# Substitutions in a minibinder against cytochrome b-c1 complex subunit 7

Target, cytochrome b-c1 complex subunit 7: MSKYVARVGPAVFSKLGKWAYNMSGFNQYGLYRDDCLYENEDVAEAVRRLPRKLYDERNYRILRALHLSMTKTILPKEQWTKYEEDIKYLEPYLNEVQKEREEREEWSKTH

Starting binder, 63 residues: SSPAEEAILEQIFNNGMAYVEELVSELMPDASDEEKEDFRRAGKDVVLEAVSLARTLIRILNH

Here is the predicted structure of the unmutated complex.
């Protein structure tokens, strides 16, 4: 990465990231980014590992979003999830699941 | 997904890439052509994630 990109990049990517967050649409339904990850095997396992509180809160947000969709409404703007406050609650679990898969695959190559 | 849903996703991508160009033009006027292209490549990844999240949202909201 060039020095120029390193110097200005954080400001530029912050603007782009916020734009991307708002254009994806899930914030208007009160969803976090991690609620919207494609549910492949790793994501599904990460969700299974969630503490009960986080799991139940995730289910609530998804059910609320479904209700809003069925009634063709969105949340009041004051209740939208915000880019700066988005909680990446699944990332620790997903990272661990992916690390375990990589270790298993590496072992399989040598045995 | 339907043709209408794919058109919406394509519009998000095109708007995102247009915004990447606006940011390059406004915030990187003195950057080399190679530096600008590196940023466009990285910016494209951010835009593609937005499209992926929007696609998944559509799937959630359809059922």

The binder has two helices joined by a loop. Helix 1 and the early part of helix 2 lie against a largely hydrophobic target surface formed by V12, F13, L16 and W19, with K15 alongside. The loop sits near target Y4. The rest of helix 2 runs past target A20, S24 and F26 toward R33, C36, A65 and S69.

All structures and outcomes here are computed, and none has been measured. Each design is made from the template, the best binder so far, and compared with it. Substitutions always refer to the binder.

## 1. Y19E

Once Y19E is introduced, the predicted interaction with the target weakens. In helix 1, Y19 rests against target L16 and W19. Glutamate reaches the same residues, but probably suits them less well because it puts a charge where an aromatic ring was. Elsewhere, binder L27 loses target K15 and binder V46 loses target F13, while binder R59 gains target Y38.

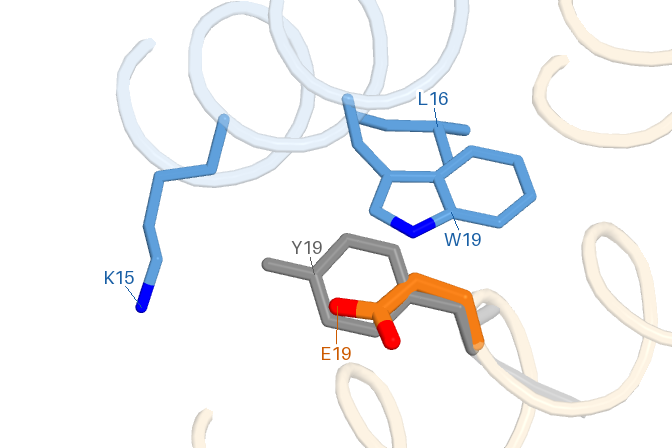
Y19E beside target K15, L16 and W19, with the old side chain gray, the new one orange and target residues blue. These views use one predicted model apiece and draw its polar contacts as dashes; the text goes by what most predictions agree on, which may be fewer bonds.

## 2. V46L

Compared with the template, V46L is computed to be negative for binding. V46 in helix 2 touches target F13 and L16, whereas leucine keeps only L16. Both side chains are hydrophobic, so the difference is likely one of shape, with the shorter, beta-branched valine fitting better.

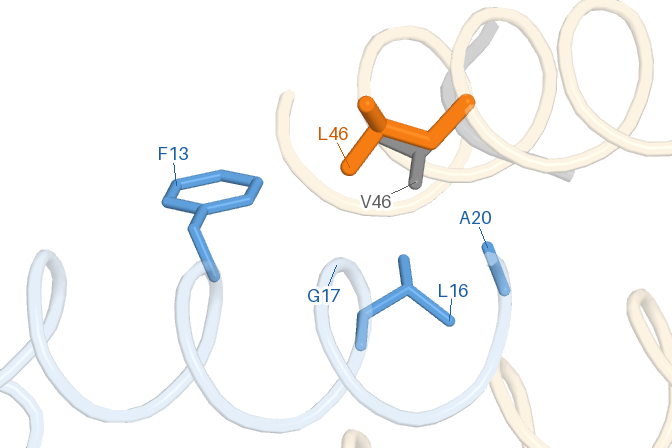
V46L with target F13, L16, G17 and A20.

## 3. A50V

If A50V is applied, binding is expected to go down sharply. A50 in helix 2 sits against target A20 and shares a backbone hydrogen bond with target S24. With valine, the binder cannot be placed reliably, so there are no new contacts to read. The helices may approach too closely here to admit extra methyl groups.

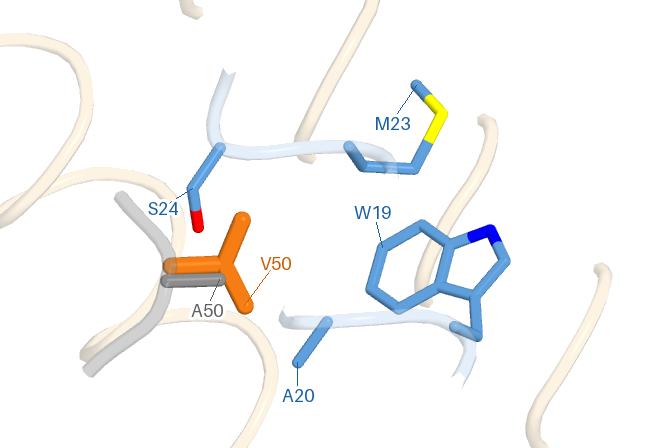
A50V among target W19, A20, M23 and S24.

## 4. Y19I

Y19I yields a much looser predicted binder. No dependable arrangement of the complex emerges, leaving the fate of the contacts with target L16 and W19 unknown. Since isoleucine fares even worse than glutamate, hydrophobicity alone does not seem to satisfy this position. The reach and flat ring of tyrosine probably matter.

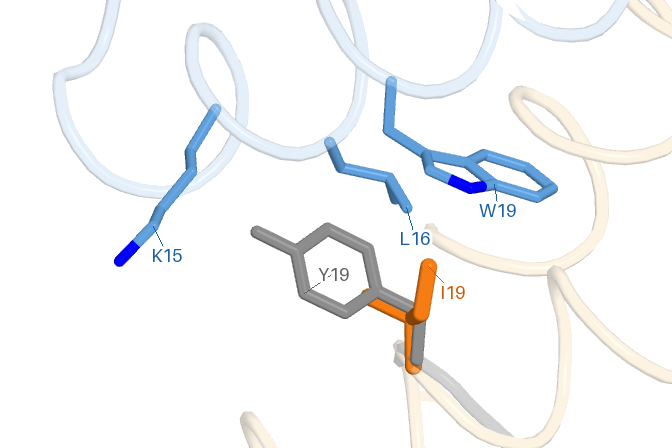
Y19I next to target K15, L16 and W19.

## 5. L27K, A31T and E49S

Once L27K, A31T and E49S are introduced, the modelled interaction weakens. At the end of helix 1, K27 keeps target V12 but loses leucine's contact with target K15 and the backbone hydrogen bond to target Y4. Loop position 31 shifts from target Y4 to V5. In helix 2, serine gives up the salt bridge from E49 to target R33 and finds no lasting partner. Repulsion between the lysines and loss of the bridge are both plausible costs, but this design cannot separate them.

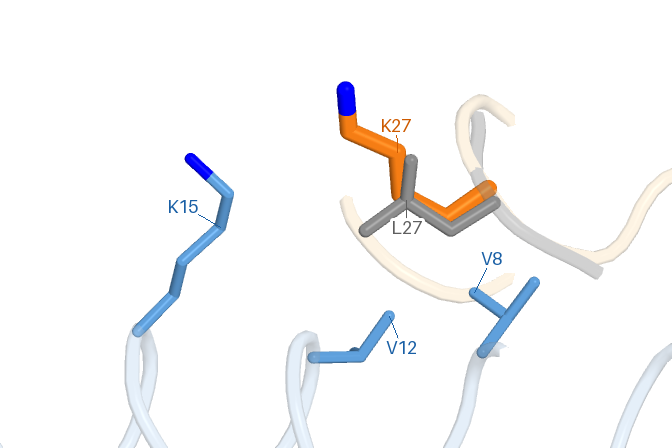
L27K near target V8, V12 and K15.

## 6. T56N

Against the template, T56N is computed to be strongly positive for binding. T56 in helix 2 simply leans on target C36. Asparagine hydrogen-bonds to the backbone of that residue and reaches target Y38, which binder R59 now touches too. The longer amide side chain appears well suited to the available backbone of this target segment, outweighing a lost backbone hydrogen bond between binder L61 and target S69. This design becomes the template.

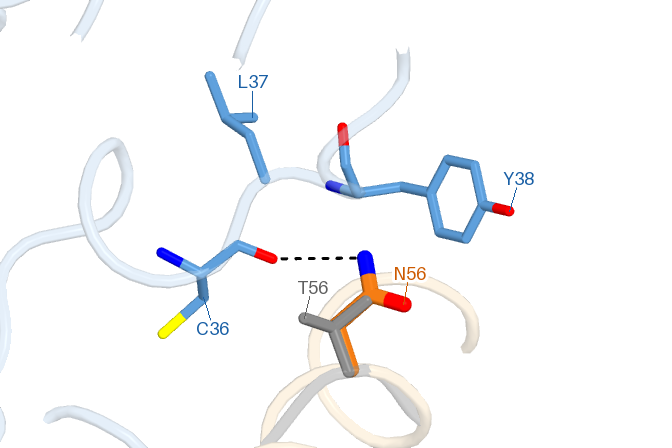
T56N with target C36, L37 and Y38.

## 7. I60N

If I60N is applied, predicted binding goes down. In the template, I60 lies against target C36 near the end of helix 2. Asparagine leaves it and only grazes target L66, although binder L61 gains contact with L66. The polar side chain probably removes useful nonpolar cover from the cysteine.

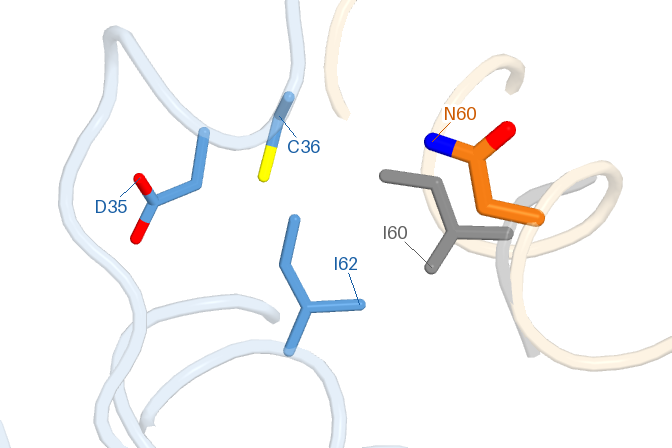
I60N beside target D35, C36 and I62.

## 8. F39R, G43W and L57N

F39R, G43W and L57N together yield a far looser predicted binder. All lie in helix 2, where F39 meets target V12 and F13, G43 skims target F13 and L16, and L57 nestles against target G25, F26 and Y29. The altered complex is too uncertain to interpret. Charge on a hydrophobic patch, bulk in a narrow gap or the loss of leucine's packing could each be responsible.

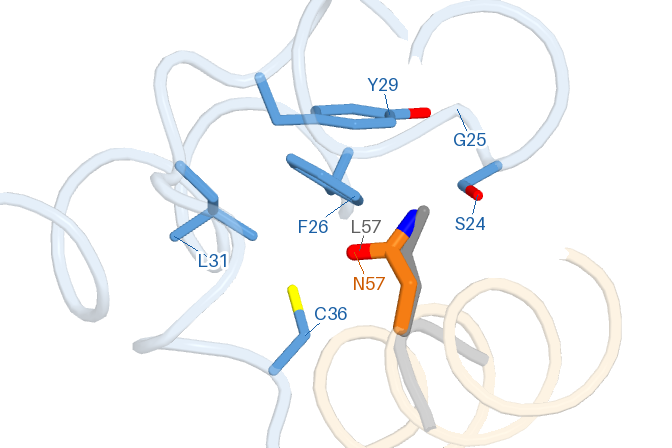
L57N among target S24, G25, F26, Y29, L31 and C36.

## 9. G16V, F39W and G43Y

Once G16V, F39W and G43Y are introduced, the predicted interaction weakens greatly. In the template, G16 in helix 1 just brushes target W19, while F39 and G43 face the patch around target F13. Every substitution adds volume, and no trustworthy binding geometry results. Crowding is a reasonable inference, though it cannot be assigned to one position.

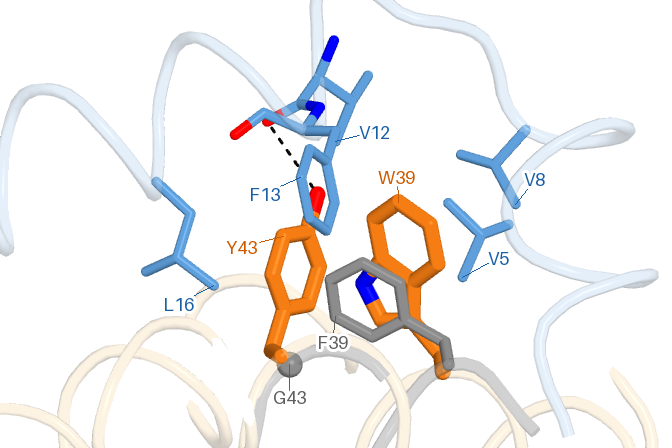
F39W and G43Y with target V5, V8, V12, F13 and L16.

## 10. L23Q

For L23Q, the computed outcome is strongly negative for binding. L23 in helix 1 spans target V12, K15 and L16. Glutamine retains only V12, and binder L27 also loses target K15. A polar amide seems a poor replacement for leucine in the middle of this mostly nonpolar surface.

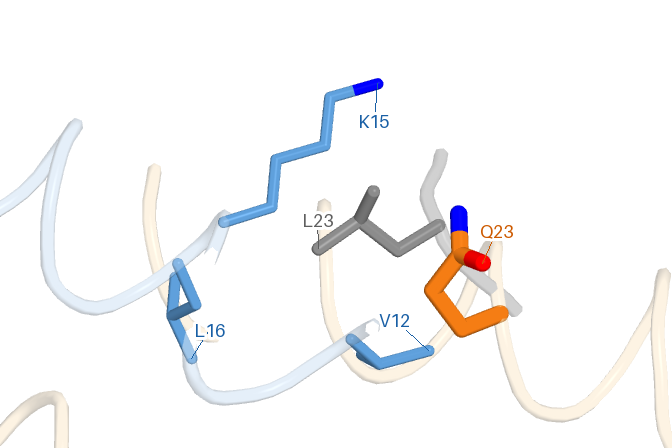
L23Q facing target V12, K15 and L16.

## 11. L27D

If L27D is applied, binding is predicted to go up. In the current template, L27 makes only packing contacts, with target V12 and K15. Aspartate keeps V12, forms a salt bridge with K15 and adds a backbone hydrogen bond to target Y4. Charge pairing is the likely benefit, consistent with the weaker prediction for the design containing L27K.

Nearby, binder M28 moves from target Y4 to V12, binder E35 shifts its packing from target Y4 to V5, and binder D30 picks up Y4. L27D joins T56N in the template.

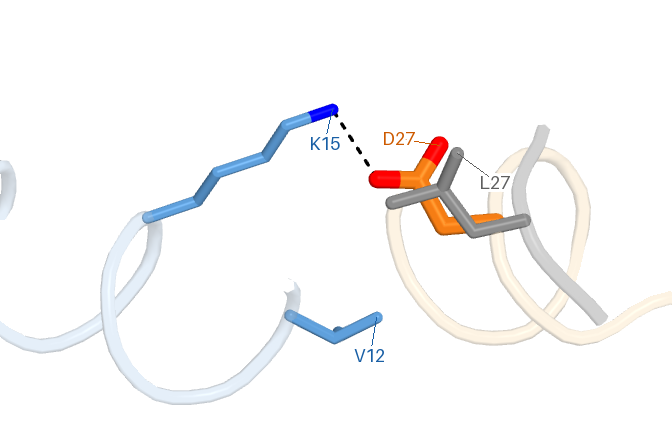
L27D beside target V12 and K15.

## 12. N56A

N56A yields a looser modelled binder than the template. Alanine still touches target C36, but loses the hydrogen bond to its backbone and the contact with target Y38. This resembles the earlier threonine and supports the inference that asparagine's reach and amide group are what count.

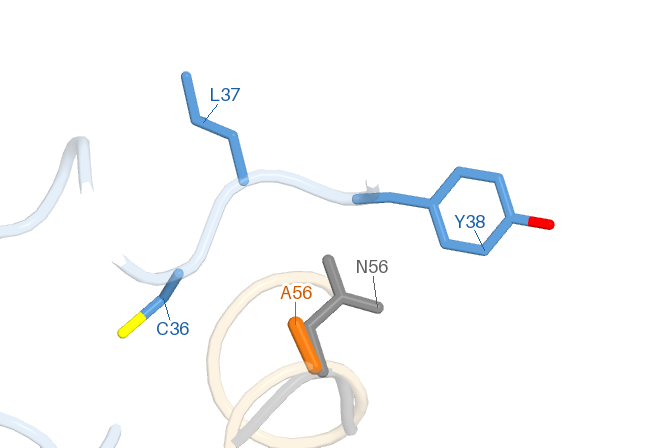
N56A with target C36, L37 and Y38.

## 13. N15G

Once N15G is introduced, the predicted interaction stays about the same. N15 in helix 1 lies against target W19, which glycine hardly reaches. The asparagine contact therefore seems to contribute little. The template keeps N15.

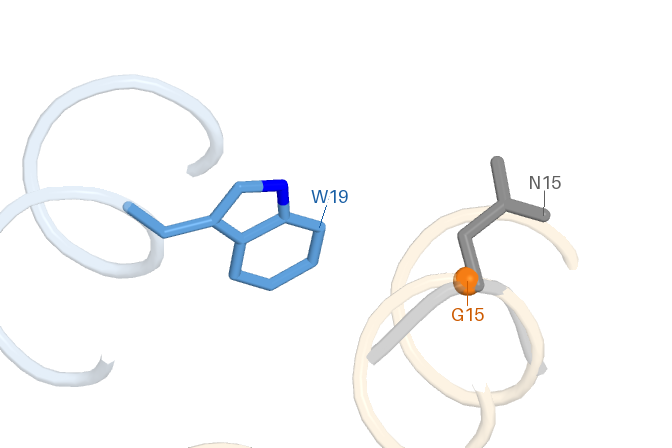
N15G next to target W19.

## 14. I60W

Relative to the template, I60W is computed to be negative for binding. Tryptophan leaves target C36 for I62 and A65, while binder L53 loses target R33 and binder R59 loses target Y38. The large ring apparently finds new partners at its neighbours' expense. Together with I60N, this suggests that position 60 serves best when it stays on target C36.

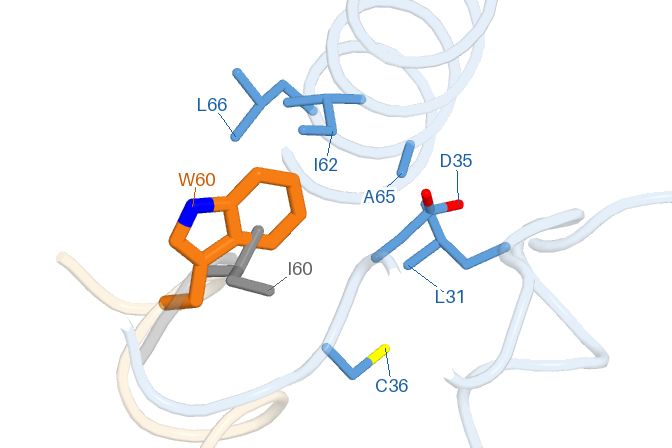
I60W among target L31, D35, C36, I62, A65 and L66.

## 15. A54S

If A54S is applied, binding is expected to stay roughly flat. A54 in helix 2 rests on target S24, and serine forms a hydrogen bond to that residue's backbone. The bond may only repay the cost of stripping water from the hydroxyl. The template keeps alanine.

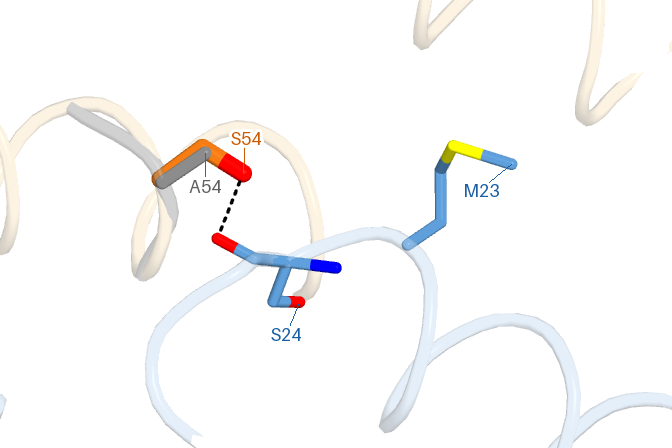
A54S beside target M23 and S24.

## 16. N15L, V20I and D30G

N15L, V20I and D30G together yield a tighter predicted binder. In helix 1, L15 keeps the contact with target W19 and I20 keeps that with target L16, each offering more nonpolar surface. In the loop, G30 trades aspartate's packing against target Y4 for a backbone hydrogen bond to it, perhaps helped by glycine's flexibility. No substitution can be credited alone, and all three pass into the template.

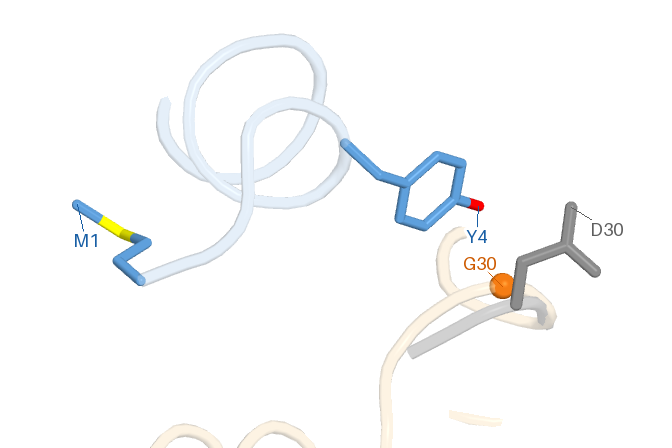
D30G near target M1 and Y4.

## 17. L23M, M28V and G30F

Once L23M, M28V and G30F are introduced, the modelled interaction weakens. Binder M23 preserves leucine's contacts with target V12, K15 and L16. In the loop, V28 loses target V12, and F30 exchanges the backbone hydrogen bond to target Y4 for contact with target V8. Binder D27 also leaves V12, and binder E35 loses its hydrogen bonds to target S2. The losses cluster around the loop, suggesting a disturbed fit there, although L23M may contribute.

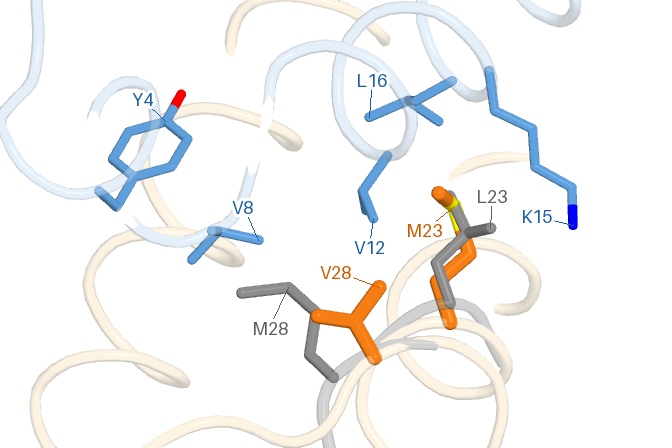
L23M and M28V with target Y4, V8, V12, K15 and L16.

## 18. L15I, L23M and L57N

For L15I, L23M and L57N, the computed outcome is strongly negative for binding. Binder I15 still meets target W19, and binder M23 still spans target V12, K15 and L16. N57 keeps target F26 but loses G25 and Y29. Farther away, binder M28 leaves target V12, and hydrogen bonds disappear between binder G30 and target Y4 and between binder E35 and the backbone of target S2. L57N is a plausible cause, since it also appears in design 8, but it is never tested alone.

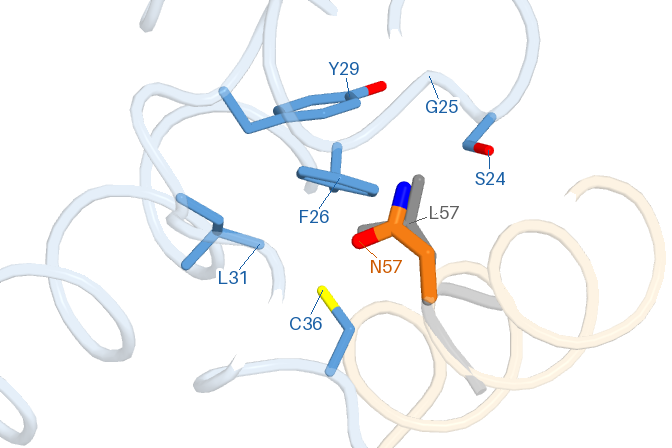
L57N facing target S24, G25, F26, Y29, L31 and C36.

## The best design and what the target favors

Design 16 is the best overall, carrying N15L, V20I, L27D, D30G and T56N. It is predicted to bind far better than the start, and its interface is modelled with confidence.

Final sequence: SSPAEEAILEQIFNLGMAYIEELVSEDMPGASDEEKEDFRRAGKDVVLEAVSLARNLIRILNH

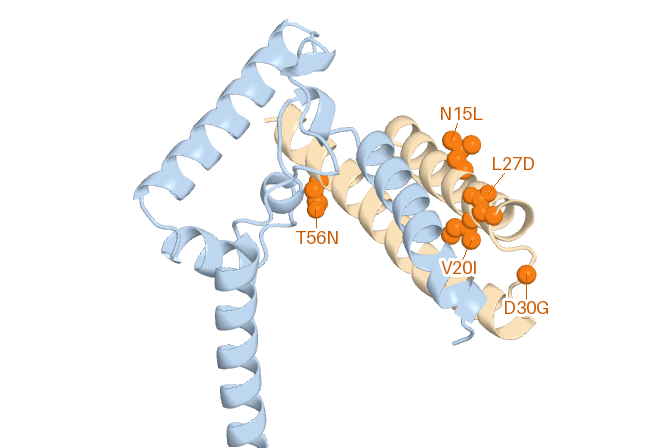
The whole final complex, with the target pale blue, the binder pale orange and side chains that differ from the start as orange spheres.

The predictions favor a closely fitted hydrophobic face against target V12, F13, L16 and W19. On the binder, this means aromatic tyrosine at 19, leucine at 23 and compact valine at 46, each supported by single substitutions. Binder L15, I20 and F39 extend that face, and L57 covers target G25, F26 and Y29, though the evidence for these side chains comes from combined changes. Position 50 is best kept small, and position 60 favors a medium-sized aliphatic residue against target C36. Position 54 accepts alanine or serine.

Polar residues are favored where they have a specific partner, above all asparagine at 56 for the backbone of target C36, then aspartate at 27 for target K15. The best design also links binder G30 to target Y4, binder E35 to target S2 and binder E49 to target R33, with their separate contributions untested.

The predictions argue against polar replacements at binder positions 19, 23 and 60, and against extra bulk at 46, 50 and 60. More tentatively, they disfavor asparagine at 57 and larger residues at 16, 30, 39 and 43. Even a swap between hydrophobic residues can lower predicted binding when the shape changes.